The target is a putative Se/S carrier protein-like domain-containing protein from Eubacteriales, possibly just one domain of it.

Target sequence: MIYLSFYTTTHSMQGEAEAKKRGVNAALCPTPRRIGGSCSLSLRFDGPDAESAGRAFFDSMTVPCTLYRMEGEEPERLAHRDA

Starting minibinder: MSDYELAALVEGYMRDPEKTKARVRRMLRENPDWEESLEELLRRLRRFGDEEMVEAVKAFREVARRLA

The two are predicted to dock like this:
Amino acid sequence: MIYLSFYTTTHSMQGEAEAKKRGVNAALCPTPRRIGGSCSLSLRFDGPDAESAGRAFFDSMTVPCTLYRMEGEEPERLAHRDA
Amino acid sequence: MSDYELAALVEGYMRDPEKTKARVRRMLRENPDWEESLEELLRRLRRFGDEEMVEAVKAFREVARRLA
């Protein structure tokens, strides 16, 4: 599973709106508990191209966010941008 | 009015009420359906279990009622 986490609810919901506008297969969801340290809502990328879509989306964002791959309960940080 | 625009006002108000008050008043003036929009945001936040943000939106709603 590919997740993009943000620091604020505003940014997570803005991300959802942008994904919908672009036709990206992503949905707002509760942040997996193991990710931690971010707001309670994240974007989950779905489908066979989820990782490539998540990376492209991360690159286009200008706000602090972190891209994760979740396999089982173990998060792997794929990319990170600080304030 | 979009969910993220409302969330931005709520989060901004909780962080710095005095700097945000004018934006809140403008929102109330420009969006007569603001209370319905807040109720929709609350429903989504409750569905996700975002308790902290639910409480923030509820507090903001009371402020908006007084400013309206």

All structures and binding effects described here are computed, and none has been measured.

The first mutant is Tyr13→Trp/Ala22→Pro, in the binder's first and second helices. Neither original residue has a steady contact with the target. The pair is predicted to boost binding and becomes the current lead. The new residues make no steady contact either, so the interface doesn't explain the gain, and neither mutation can be credited alone.

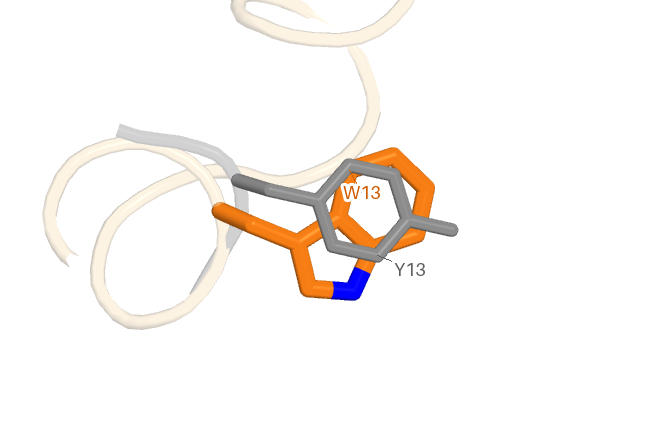
Tyr13→Trp, with the old side chain in gray and the new in orange; target residues, blue in these close-ups, are too distant to appear. Only one of the repeated predictions is pictured each time, with dashes for its possible hydrogen bonds; the discussion ignores those that don't recur across predictions.

Next comes Glu11→Leu/Leu41→Ile. Glu11, in helix 1, hydrogen-bonds to the backbone of target Thr9 and Thr10 and to the Thr10 side chain, and also rests against Thr9. Binder Leu41, in helix 3, lies against target Met13. The mutant is expected to hurt binding badly, and no reliable binding mode emerges. A leucine side chain cannot accept hydrogen bonds as glutamate does, which is a likely cause, though the differently branched isoleucine may contribute.

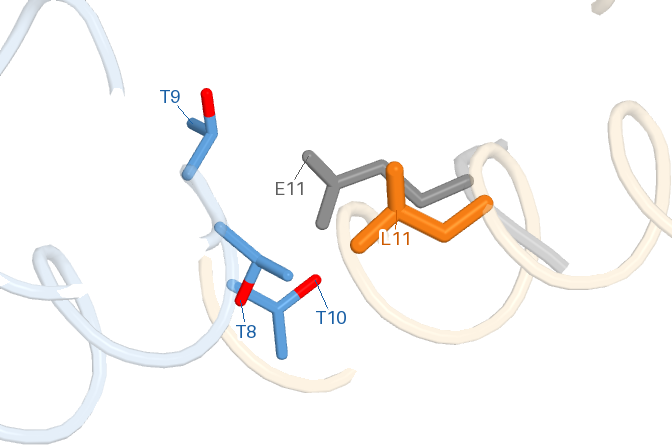
Glu11→Leu, overlaid on the earlier design's pose, with target Thr8, Thr9 and Thr10.

Ala8→Ser alters a helix 1 residue that touches target Thr10 and forms a backbone hydrogen bond with it. Predicted binding is about the same, and alanine stays. Serine keeps the hydrogen bond but loses the packing, which suggests that this bit of packing matters little.

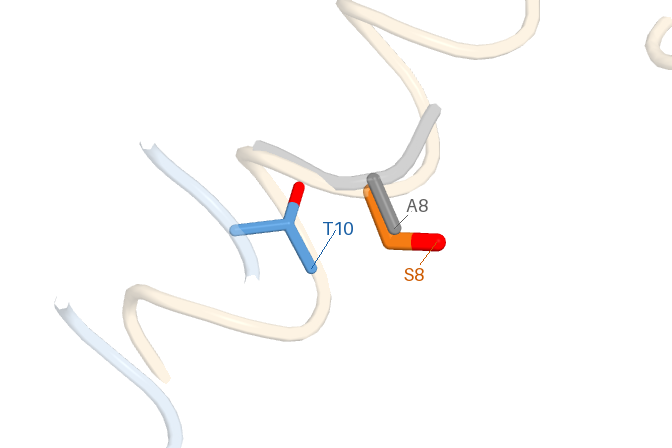
Ala8→Ser beside target Thr10.

One position earlier, Ala7 also sits against target Thr10 and makes a backbone hydrogen bond to it. Ala7→Gln is predicted to diminish binding sharply, leaving the binder without a convincing position on the target. Helix 1 probably approaches too closely here to make room for a long side chain.

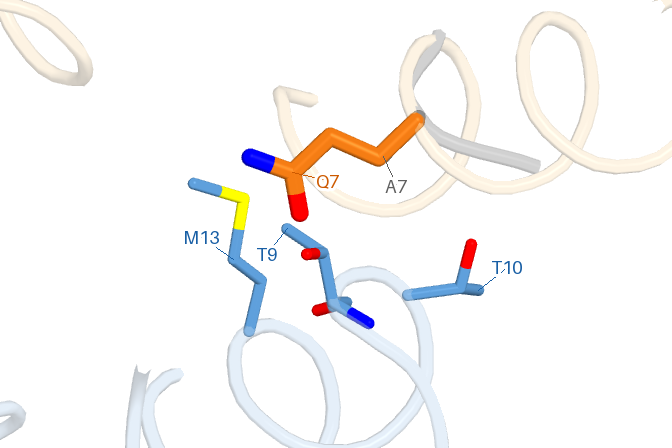
Ala7→Gln, overlaid on the earlier design's pose, with target Thr9, Thr10 and Met13.

Asp50→Met changes the binder loop between helices 3 and 4, where the aspartate hydrogen-bonds to target Ser40. This mutation is expected to help binding, and it joins the current lead. Methionine gives up the hydrogen bond and instead lies across target Cys39, Ser40 and Leu41. A flexible, nonpolar side chain seems to suit this partly hydrophobic patch better than a short, charged one that is costly to strip of water.

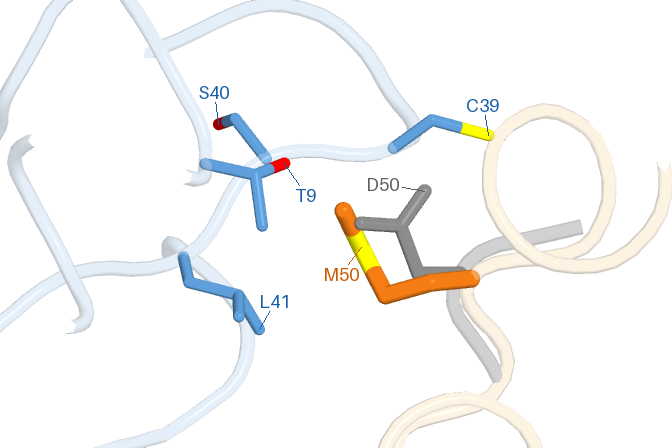
Asp50→Met with target Thr9, Cys39, Ser40 and Leu41.

Lys21→Leu/Glu51→Pro replaces charged residues in helices 2 and 4, neither in steady contact with the target. The pair is predicted to diminish binding and is dropped. The replacements gain no contacts, while binder Leu45 loses its hold on target Met13. A small shift in the helices could be responsible, but the cause can't be pinned on either mutation.

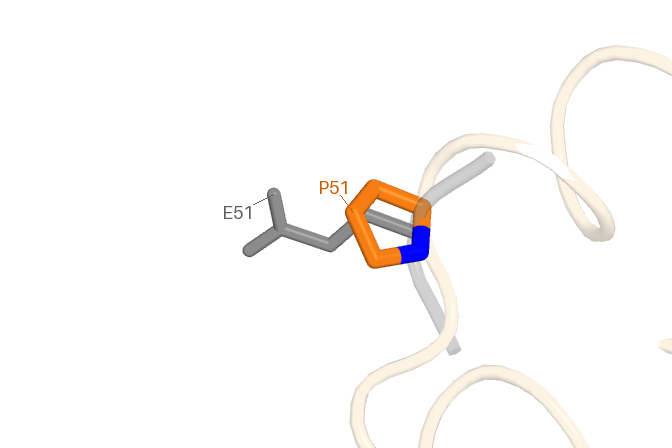
Glu51→Pro, with no target residue near enough to draw.

Glu11→Thr/Leu45→Phe changes the glutamate bonded to target Thr9 and Thr10, along with the helix 3 leucine that touches target Met13 in the current lead. Binding is expected to suffer heavily, and the modelled complex becomes uncertain. Threonine is polar, but probably too short to reach glutamate's partners. The bulkier phenylalanine could also crowd the interface.

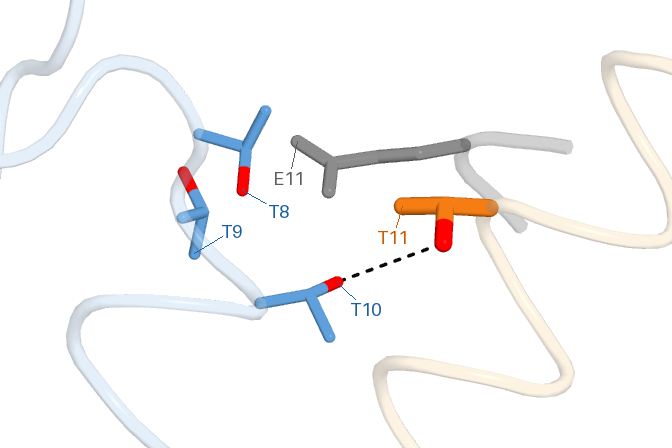
Glu11→Thr with target Thr8, Thr9 and Thr10.

Lys19→Gly removes a helix 2 side chain that has no lasting contact with the target. It leaves predicted binding essentially unchanged and is not kept. Glycine makes no contact either, and although it tends to destabilize helices, any such cost doesn't show here.

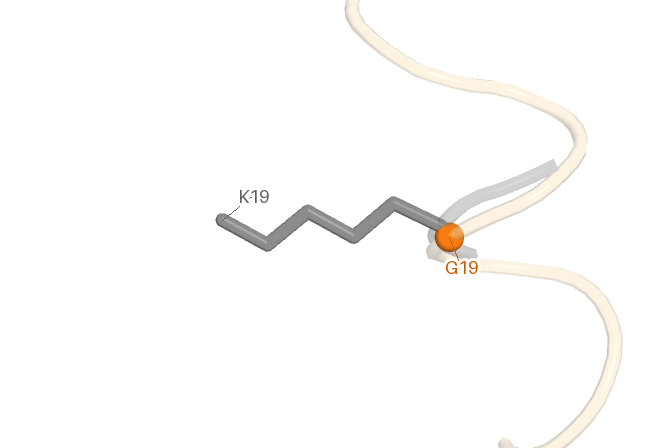
Lys19→Gly, with no target residue in range.

Ala8→Gly/Glu11→Pro alters both the alanine against target Thr10 and the glutamate that bonds to Thr9 and Thr10. The mutant is predicted to diminish binding greatly, with no dependable docking arrangement. Proline lacks the carboxylate and tends to kink a helix, while glycine adds flexibility, so this stretch may lose its shape as well as its hydrogen bonds.

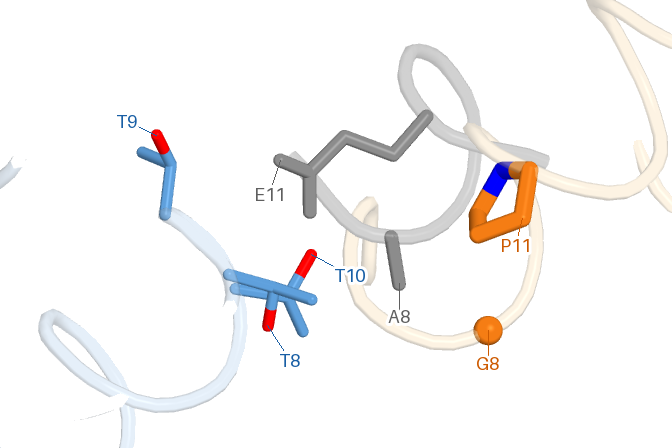
Ala8→Gly/Glu11→Pro, overlaid on the earlier design's pose, with target Thr8, Thr9 and Thr10.

Glu11→Tyr/Arg44→Glu pairs another change at the Thr9 and Thr10 site with one in helix 3, where binder Arg44 forms a salt bridge with target Glu16. This is expected to hurt binding severely, and the binder finds no clear placement. Either mutation could be the reason. Tyrosine is a bulky, neutral stand-in for a carboxylate, and glutamate at position 44 would face a like charge.

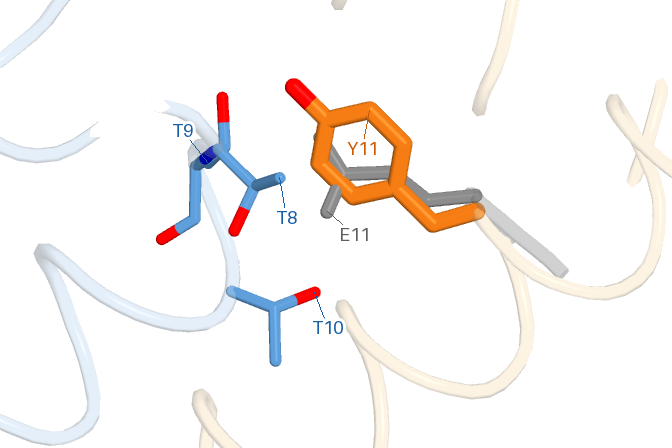
Glu11→Tyr, overlaid on the earlier design's pose, with target Thr8, Thr9 and Thr10.

In Phe48→Leu/Met50→Leu, the helix 3 phenylalanine starts out against target Leu28, Pro30 and Leu41, and the loop methionine against target Cys39, Ser40 and Leu41. A large drop in binding is predicted, and the resulting pose can't be trusted. Both positions remain hydrophobic, so shape probably matters too: leucine has neither the broad face of phenylalanine nor the reach of methionine.

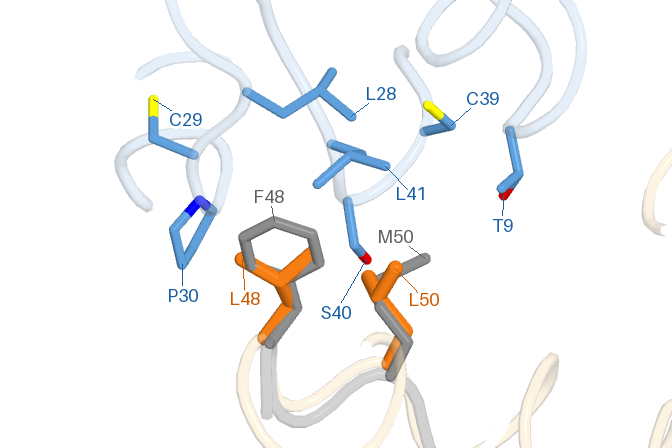
Phe48→Leu/Met50→Leu with target Thr9, Leu28, Cys29, Pro30, Cys39, Ser40 and Leu41.

Thr20→Ser trims a methyl group from a helix 2 residue with no steady target contact. The mutation is expected to hurt binding, so threonine stays. Serine doesn't engage the target either, and the contacts offer no explanation.

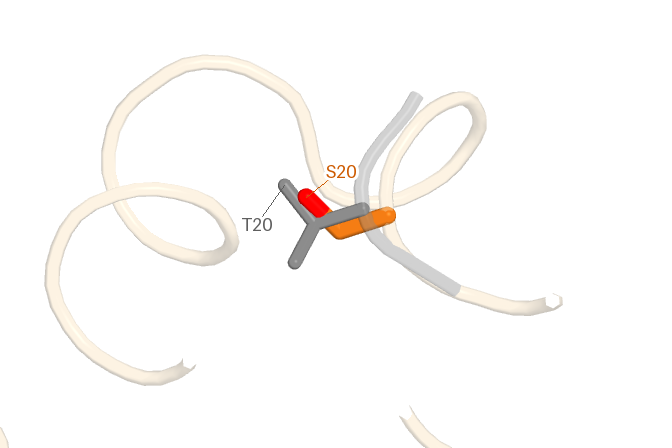
Thr20→Ser, with no target residue close enough to show.

Phe48→Ile changes only the ring that covers target Leu28, Pro30 and Leu41. It is predicted to diminish binding steeply, and no well-defined complex results. This time the loss belongs to position 48 alone. Together with the leucine mutant, it suggests that the patch needs a large, flat side chain and that a smaller, branched one cannot cover it.

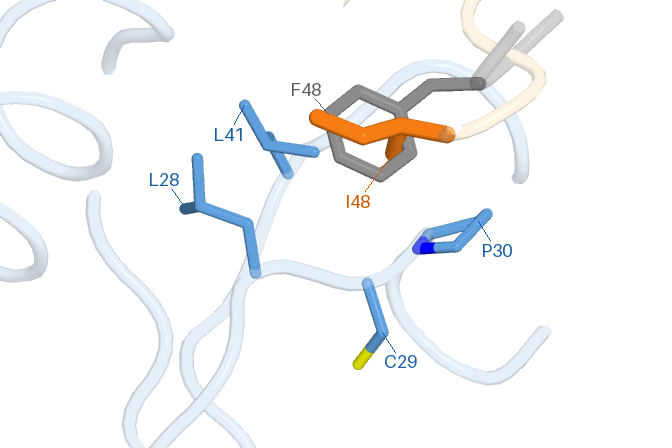
Phe48→Ile with target Leu28, Cys29, Pro30 and Leu41.

Met14→Ala/Glu52→Arg affects binder helices 1 and 4, at positions that don't consistently touch the target. Predicted binding holds about level, and the current lead stands. Neither new residue forms a steady contact. Binder Leu45 again parts from target Met13, this time at no evident cost, so that contact may be dispensable.

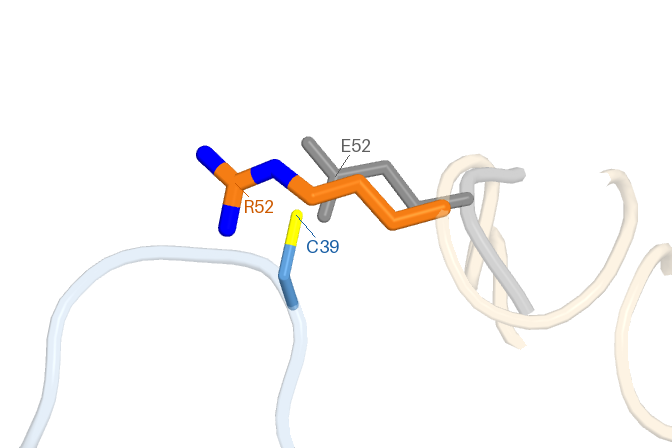
Glu52→Arg with target Cys39.

Ser2→Pro/Glu40→Arg changes the binder's N-terminal loop and helix 3, where neither residue makes steady contact with the target. The pair is predicted to boost binding, and both mutations enter the current lead. The new side chains pick up no steady contacts, and binder Leu45 loses target Met13 once more. Proline might stiffen the start of helix 1, or arginine might improve the charge balance, but the contacts don't account for the gain.

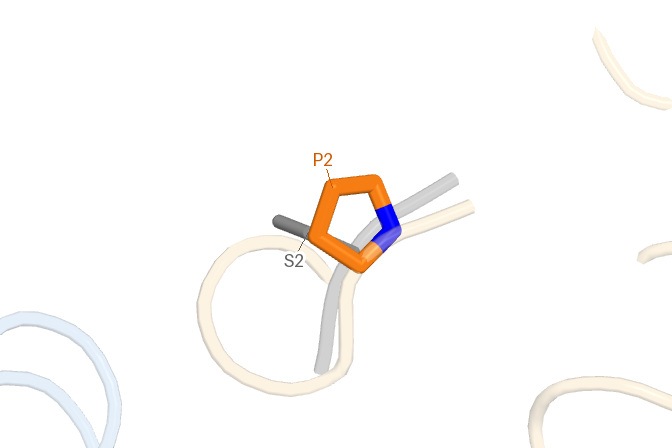
Ser2→Pro, with no target residue nearby to draw.

Asp3→Ser/Met50→Asp alters a helix 1 residue that only grazes target Met13, and returns aspartate to the loop position covering target Cys39, Ser40 and Leu41. The mutant is expected to hurt binding substantially. Ser3 still just brushes Met13, while Asp50 touches and hydrogen-bonds to Ser40 but misses Cys39 and Leu41. Given the earlier result for Asp50→Met alone, lost nonpolar packing is the likelier cause, though Ser3 may add to it.

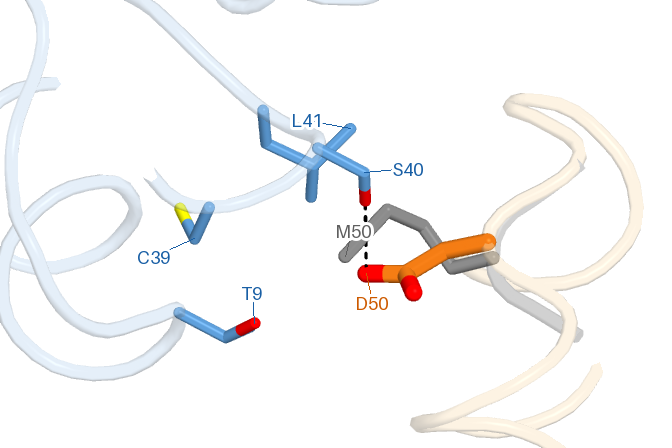
Met50→Asp with target Thr9, Cys39, Ser40 and Leu41.

Glu11→Lys reverses the charge of the residue hydrogen-bonded to target Thr9 and Thr10. On its own it is predicted to diminish binding drastically, with no credible bound pose. Backbone NH groups at the start of a helix, where these threonines sit, favor a negatively charged hydrogen-bond acceptor, and lysine is a positive donor. A need for that carboxylate would also fit the leucine, threonine, proline and tyrosine mutants, although each carried a second mutation.

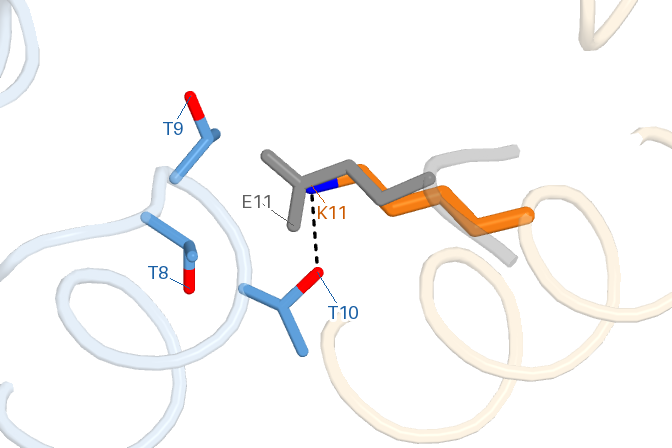
Glu11→Lys with target Thr8, Thr9 and Thr10.

The best design overall carries Ser2→Pro/Tyr13→Trp/Ala22→Pro/Glu40→Arg/Asp50→Met. It is predicted to bind far better than the starting design, and its interface is modelled with confidence.

Final sequence: MPDYELAALVEGWMRDPEKTKPRVRRMLRENPDWEESLERLLRRLRRFGMEEMVEAVKAFREVARRLA

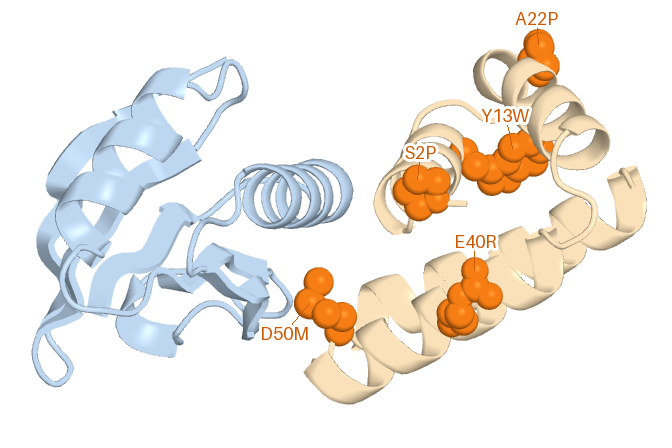
The final complex, with the target in pale blue, the binder in pale orange and the side chains that differ from the start as orange spheres.

Against this target, the predictions favor a binder that meets a polar site and a hydrophobic patch together. At target Thr9 and Thr10, they favor glutamate at binder position 11, with small residues at positions 7 and 8. Alanine works at both, and serine is tolerated at 8. On the patch, they favor the aromatic Phe48 over target Leu28, Cys29, Pro30 and Leu41, with the long, nonpolar Met50 alongside on target Cys39, Ser40 and Leu41.

Other contacts complete the modelled interface, though none is tested in isolation. Binder Tyr4 lies on target Met13, Gln14 and Ala17, binder Leu41 on target Met13, and binder Met53 on target Thr9, while the positive Arg44 pairs with target Glu16.

The changes to avoid are removing the carboxylate at position 11, lengthening the side chain at 7, swapping the ring at 48 for a branched aliphatic group, and putting aspartate back at 50. Positions away from the interface also shift predicted binding in both directions, so they are worth exploring with the core contacts held fixed.